# Mutating a minibinder against an SMC hinge domain

The target was the hinge domain of structural maintenance of chromosomes protein 4 from *Dictyostelium discoideum*. Its binding site combined a hydrophobic patch, formed largely by a helix and neighbouring strands, with a rim of charged and polar residues.

Target sequence: SGIHGRLGDLGAIDQKYDVAISTAAFSQMDNIIVETTAAAEACVELLRKENLGRATFMILENLEYQRQNLGPVQTPNNTPRLFDLIKMKDEKKYATAFFTAVGHTLVADTLDEATKIA

Starting 76-residue binder: SNVRGNWTAGAEGGELGENEKPFDSVDEWARTATREQIEKAYKRLEEKVKEYPDSELPVALLEGLLSRLRAQLAKL

Folding the sequences together gives this model.
Amino acid sequence: SGIHGRLGDLGAIDQKYDVAISTAAFSQMDNIIVETTAAAEACVELLRKENLGRATFMILENLEYQRQNLGPVQTPNNTPRLFDLIKMKDEKKYATAFFTAVGHTLVADTLDEATKIA
Amino acid sequence: SNVRGNWTAGAEGGELGENEKPFDSVDEWARTATREQIEKAYKRLEEKVKEYPDSELPVALLEGLLSRLRAQLAKL
Repeated sequence: SGIHGRLGDLGAIDQKYDVAISTAAFSQMDNIIVETTAAAEACVELLRKENLGRATFMILENLEYQRQNLGPVQTPNNTPRLFDLIKMKDEKKYATAFFTAVGHTLVADTLDEATKIA
Repeated sequence: SNVRGNWTAGAEGGELGENEKPFDSVDEWARTATREQIEKAYKRLEEKVKEYPDSELPVALLEGLLSRLRAQLAKL
């Protein structure tokens, strides 16, 4: 059908990283993943016709350019990236979408952010 | 930054009822939505899902929207 669902449902991460992933991705885990622009257009038309509100779509065919950016990359002290810790339902298909959401964000950087609150 | 793969679109705002605040914009809704508003939107969407057979294209979209609402409720 070309509609894969909500990004947050297409992968998983160990619970101990829940705060880190939320900090890095913000609301992007709520984006709807679709294969093609045509699929996105069909979804937009349905949202409009049925008055279901708005959504942000990640269009996989338009995200293939990100594949050259996925890595692997060198990190300080071999600190893992959040991207490397996501278990995806279909890595070939969804890697570029998850990378768009979290980029090269390091686990250590998100933990530092979370510990700032006294 | 390169945003050509990201696309935000949806219904124009004129189709909504006077007191309805759907989950159409996460940023806007996150600032103003109450638990009751989210639960009302969830119930309306569940009813809409029942109008479609499981195998049709719209069901995958509708289930994704339901999942968004469940994630928002879990934050409350």

All structures and outcomes here were computational predictions, untested by experiment.

Initially, binder L61 lay against target I32, C43, L46, L47 and F57, while binder K48 formed a salt bridge with target E50. Each trial mutated the current lead, the best binder so far, and was compared with it.

## Trial 1: N2D

Binder loop residue N2 grazed target Y65. Binding with N2D was predicted to hold, and the lead stayed. The variant could not be placed reliably, leaving its contacts unknown.

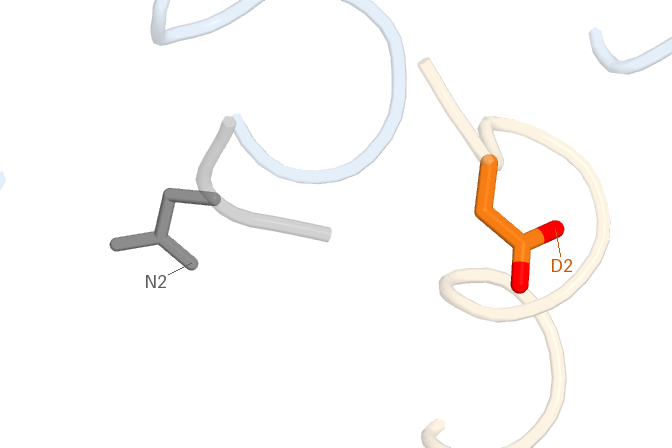
N2D with the old binder overlaid on the new pose, old side chain gray and new orange; target residues, elsewhere blue, are too distant to appear. Dashes in these pictures mark polar contacts in a single prediction; the text follows the consensus of the predictions, so the two can differ.

## Trial 2: G5Y and T8S

Binder loop residue G5 brushed target F57, M58 and I59, and strand residue T8 brushed target R54 and A55. For the double variant, predicted affinity stayed level. In a shifted pose, Y5 formed a backbone hydrogen bond with target R54 and S8 bonded to target R6, gains perhaps offset by contacts lost from the binder's third helix.

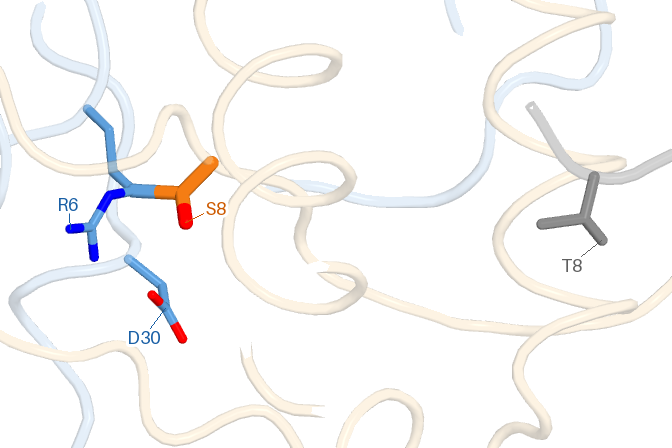
T8S near target R6 and D30, with the old binder overlaid.

## Trial 3: R4V and A60F

Binder loop residue R4 skimmed target N62, while A60, in the third helix, rested on target I3. For binding, the pair was predicted to be detrimental. No dependable pose emerged. Phenylalanine may have been too bulky, but neither mutation was tested alone.

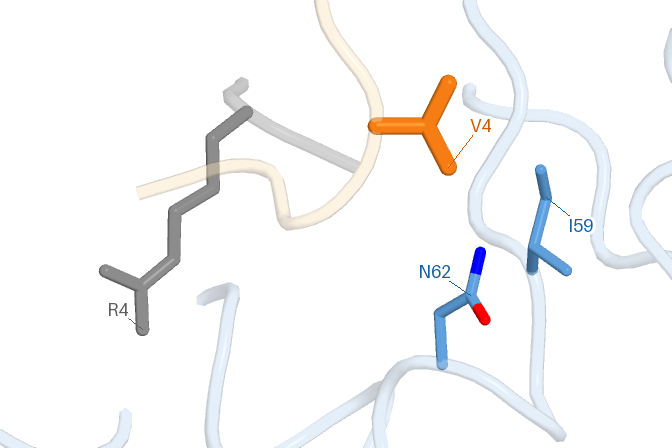
R4V near target I59 and N62, with the old binder overlaid.

## Trial 4: R44N

R44, in the binder's second helix, had marginal contact with target N51. Modelled engagement by the R44N variant persisted unchanged. Its pose was too uncertain to suggest why.

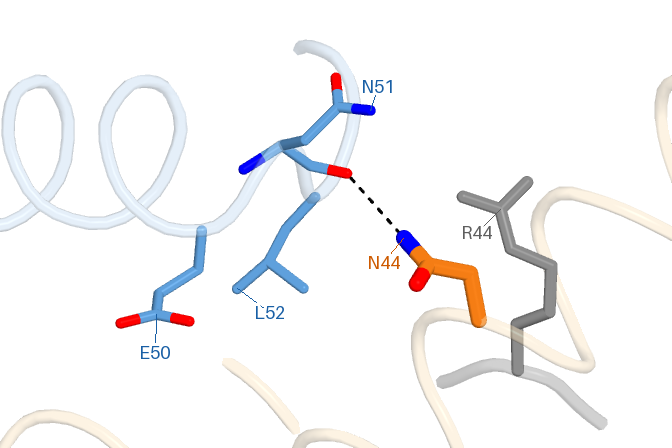
R44N beside target E50, N51 and L52.

## Trial 5: G10Y and R68W

Binder strand residue G10 grazed target V44 and R54. R68, in the third helix, lay against target R6 and D30 and hydrogen-bonded to the target R54 backbone. Together, the substitutions reduced predicted affinity. Two added aromatic rings might have crowded the interface, although no reliable pose was available to show this.

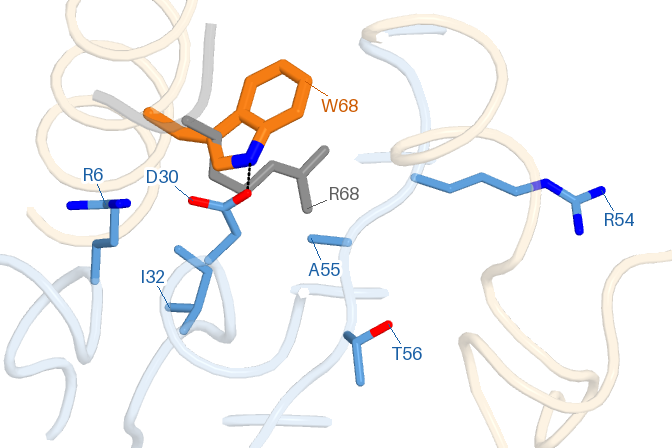
R68W among target R6, D30, I32 and R54.

## Trial 6: R68I

Binder R68, still contacting target R6, D30 and R54, now became isoleucine. Predicted binding with R68I improved greatly, making this the current lead.

I68 retained only the contact with target D30. The pose shifted, and binder T8 gained a backbone hydrogen bond to target R54, while binder A11 and E15 reached target N51. A compact, uncharged residue probably suited a spot between two target arginines, letting the binder settle differently.

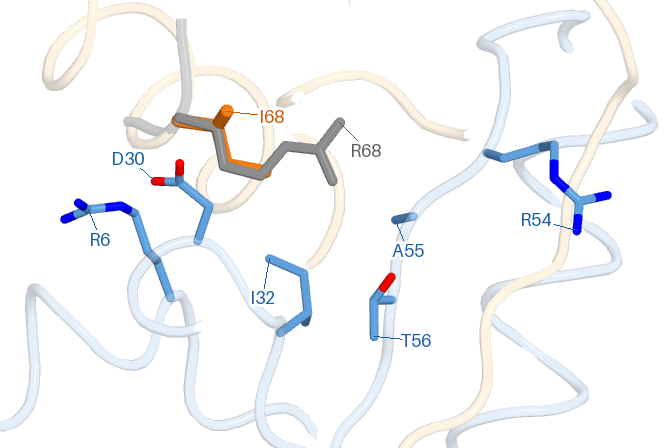
R68I among target R6, D30, I32 and R54.

## Trial 7: G5I

In the current lead, binder G5 shared a backbone hydrogen bond with target I59. For the G5I variant, computed affinity stayed level. The pose moved, with I5 meeting target V44, L47, G53 and R54, while binder W7 lost its backbone pairing with target F57. One set of contacts apparently replaced another.

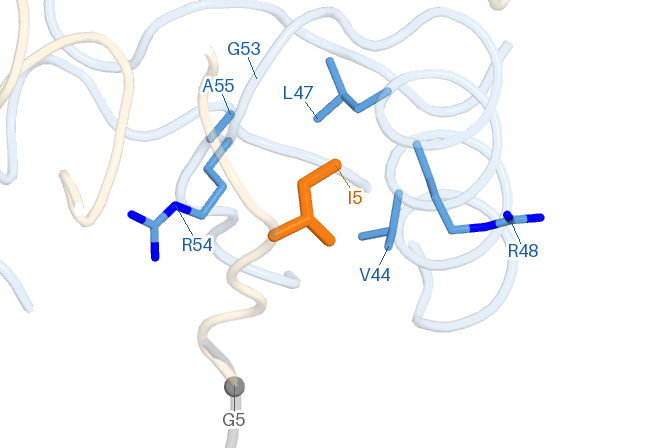
G5I near target V44, L47, G53 and R54, with the old binder overlaid.

## Trial 8: D24E and P58A

Binder loop residue D24 made a salt bridge and a backbone hydrogen bond with target R54. P58, in the third helix, touched target L46. For predicted binding, the pair was slightly beneficial, and both mutations joined the lead.

Each new residue only grazed its partner, so the contacts did not explain the gain. Alanine generally suits helices better than proline, but its contribution was not isolated.

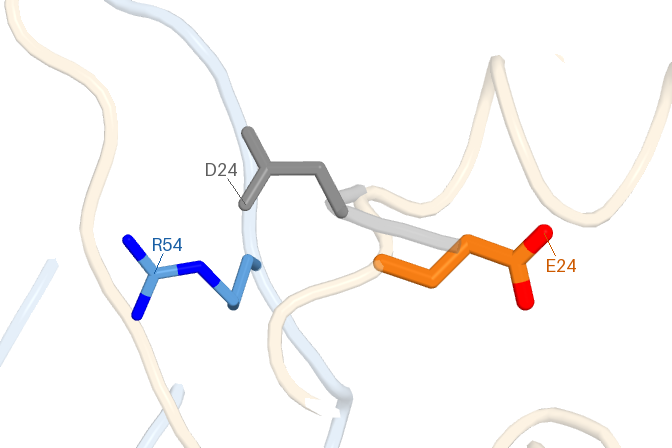
D24E beside target R54.

## Trial 9: W7K and L57E

Binder strand residue W7 covered target A40, E41 and I59, while L57, in the third helix, met target I3, A42 and C43. Modelled engagement by the double variant persisted unchanged. K7 kept the backbone pairing with target F57, and E57 still touched target I3. New contacts elsewhere, including binder Y52 with target K49, may have compensated for the lost packing.

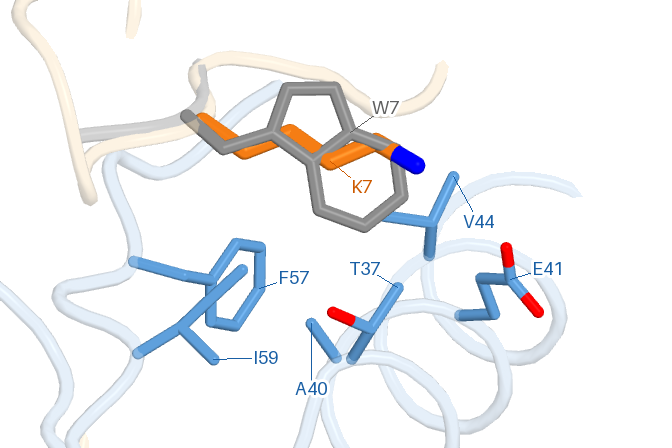
W7K near target A40, E41, F57 and I59.

## Trial 10: S25T

Binder loop residue S25 leaned on target R54. The S25T substitution was neutral for predicted affinity. Threonine also reached target A55, but binder T8 lost packing against target T56, plausibly an even exchange.

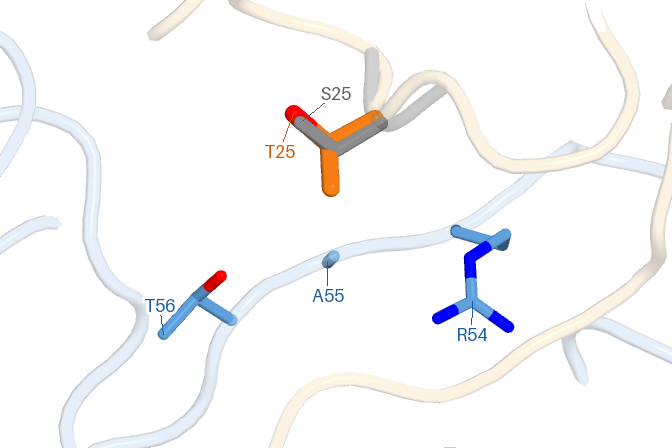
S25T beside target R54, A55 and T56.

## Trial 11: W7M

Binder W7, lying against target A40, E41 and I59, became methionine. Binding with W7M was expected to hold. M7 kept those contacts and added target V44. Like tryptophan and lysine, it paired with the target F57 backbone, suggesting that the main chain mattered most here.

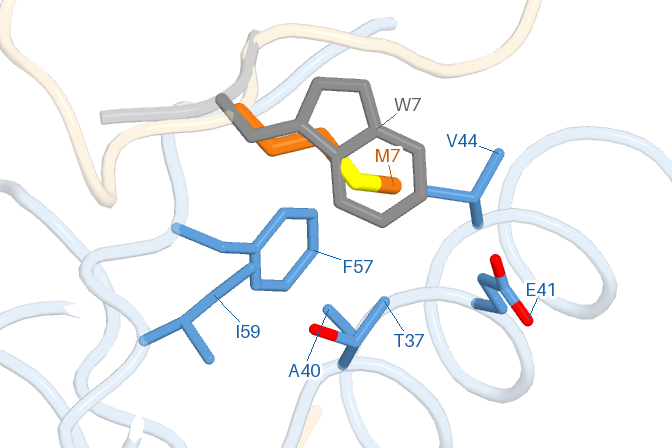
W7M near target A40, E41, V44, F57 and I59.

## Trial 12: L65W

L65, in the binder's third helix, sat against target L52. For the L65W variant, predicted affinity fell sharply. Tryptophan reached target L47, L52, G53 and A55, but binder W7, T8 and E15 lost packing against target I59, T56 and N51, respectively. The large ring probably gained its contacts by disturbing the wider fit.

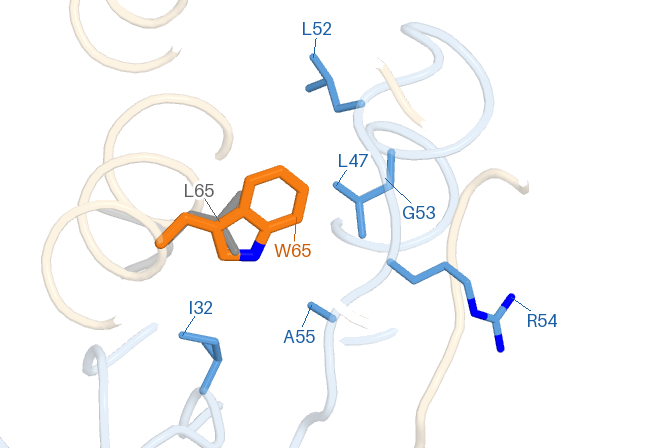
L65W among target L47, L52, G53 and A55.

## Trial 13: E15S

Binder loop residue E15 touched target N51 and shared a backbone hydrogen bond with it. For computed binding, E15S was neutral. Serine contacted target N51 and L52 and bonded to the target G53 backbone. Binder L45 lost its contact with target L52, possibly cancelling the gains.

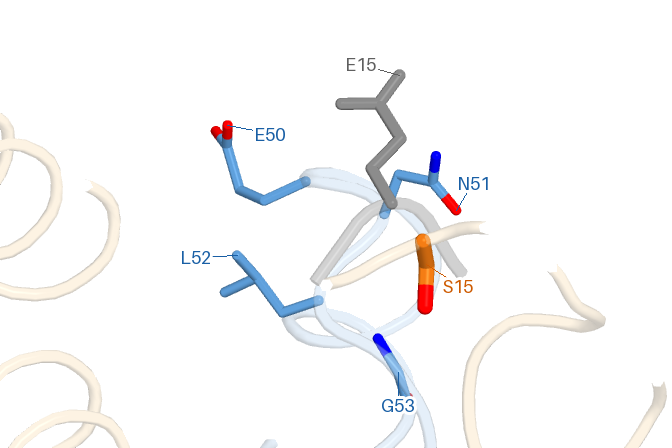
E15S beside target N51, L52 and G53.

## Trial 14: R31F and I68Y

R31, in the binder's first helix, skimmed target S27 and D30, and binder I68 rested on target D30. Predicted engagement by the double variant waned markedly. F31 found no lasting partner, Y68 still touched target D30, and binder T8 lost its hydrogen bonds to target R54 and T56. Renewed bulk at position 68 was a plausible cause, although R31F could also have been responsible.

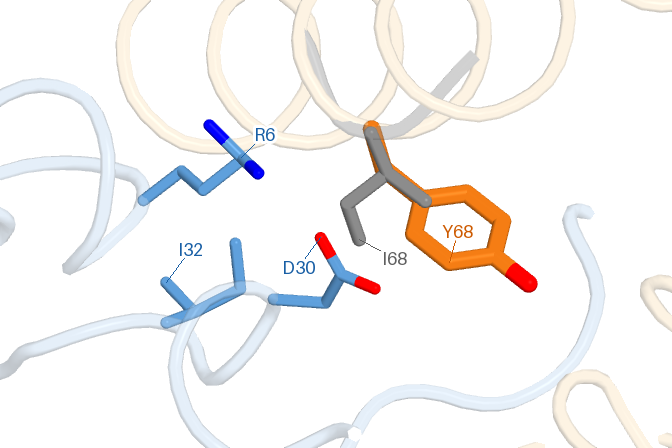
I68Y near target R6, D30 and I32.

## Trial 15: S67E

S67, in the binder's third helix, touched target R6 and hydrogen-bonded to target D9. The S67E substitution was neutral for modelled affinity. Glutamate bonded to the target R6 backbone, but repulsion from nearby target D9 may have erased any benefit.

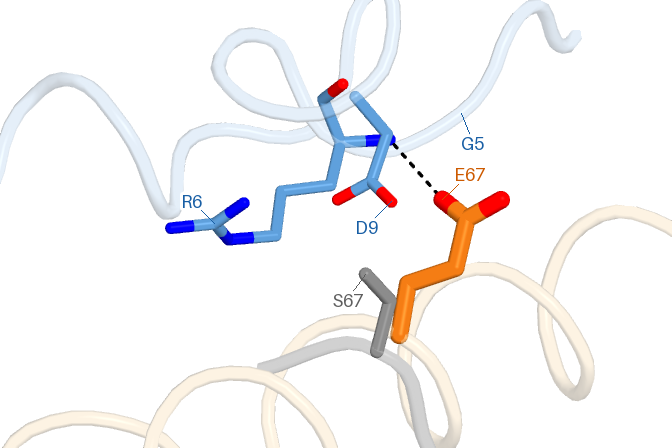
S67E beside target G5, R6 and D9.

## Trial 16: R4N and A11S

In the binder's loops, R4 lay against target Y65, and A11 against target R48, N51 and G53. Binding with both mutations was predicted to hold. N4 hydrogen-bonded to target Y65, and S11 to target N51 and the backbone of L52 and G53. Such bonds may merely have replaced bonds to water.

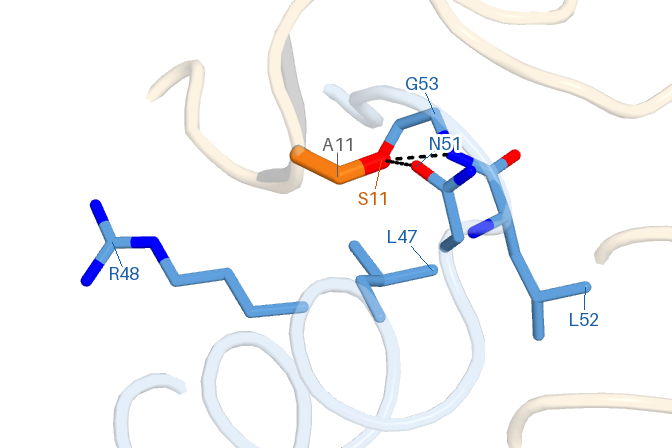
A11S near target R48, N51, L52 and G53.

## Trial 17: E15K

Binder E15, which touched target N51 and paired with its backbone, had its charge reversed. For the E15K variant, predicted affinity rose slightly, and it became the current lead.

K15 only brushed target N51 and G53, while binder R44 gained hydrogen bonds to the backbone of target E50 and N51. Since serine had been neutral, positive charge near target E50 may have helped more than simply removing the acid.

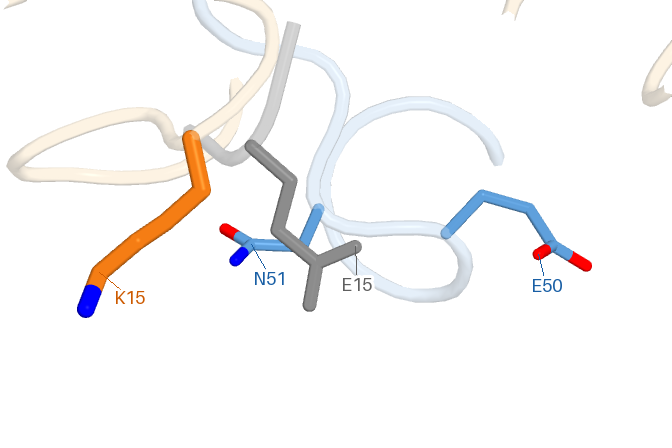
E15K beside target E50 and N51.

## Trial 18: G64A

G64, in the binder's third helix, scarcely reached target R6 and I32. For predicted binding, G64A was neutral. The added methyl group met target G5 and I32, but binder R44 lost its bonds to the target backbone, perhaps balancing the gain.

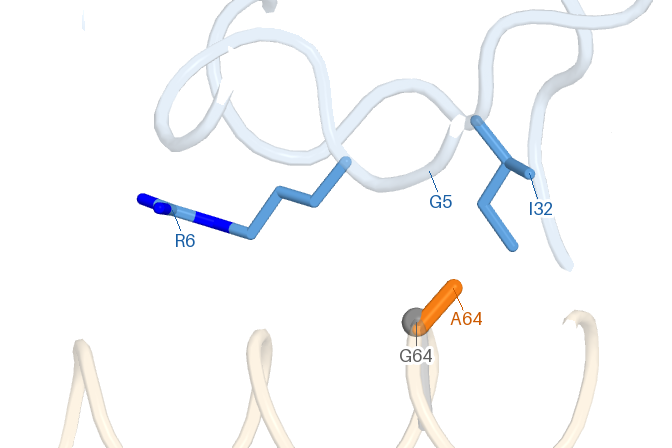
G64A near target G5, R6 and I32.

## What the target favored

The best design, from trial 17, carried E15K, D24E, P58A and R68I. It had a confidently modelled interface and was predicted to bind far better than the start.

Final sequence: SNVRGNWTAGAEGGKLGENEKPFESVDEWARTATREQIEKAYKRLEEKVKEYPDSELAVALLEGLLSILRAQLAKL

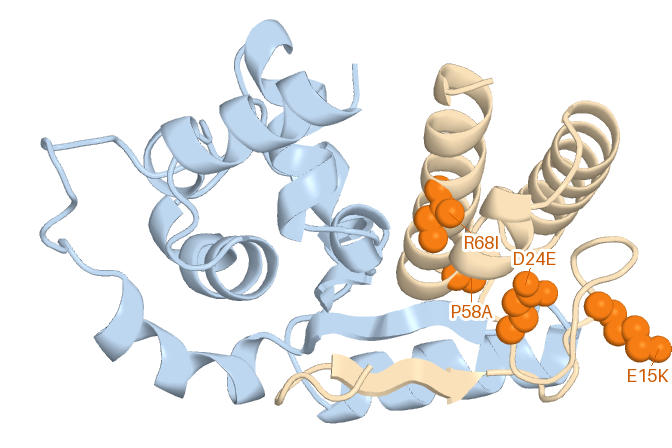
The final complex, with the target pale blue, the binder pale orange and mutated side chains as orange spheres.

The predictions favored a binder that paired its backbone with the target's: binder G5, W7, A9, A11 and V26 bonded to target I59, F57, A55, G53 and R54, respectively. Binder L57, A60 and L61 supplied nonpolar packing, while K48 and Y52 engaged target E50. Side chains at binder positions 5, 7, 25 and 67 tolerated the replacements tried.

The clearest preference was for compact, uncharged isoleucine at binder position 68. Lysine at 15 and the combination of E24 and A58 offered smaller advantages, and leucine suited position 65 far better than tryptophan. The predictions argued against aromatic bulk along the third helix, at positions 60, 65 and 68, although only L65W was tested alone. Extra local contacts were no reliable guide to improvement, particularly when they came at the expense of the binder strand's fit.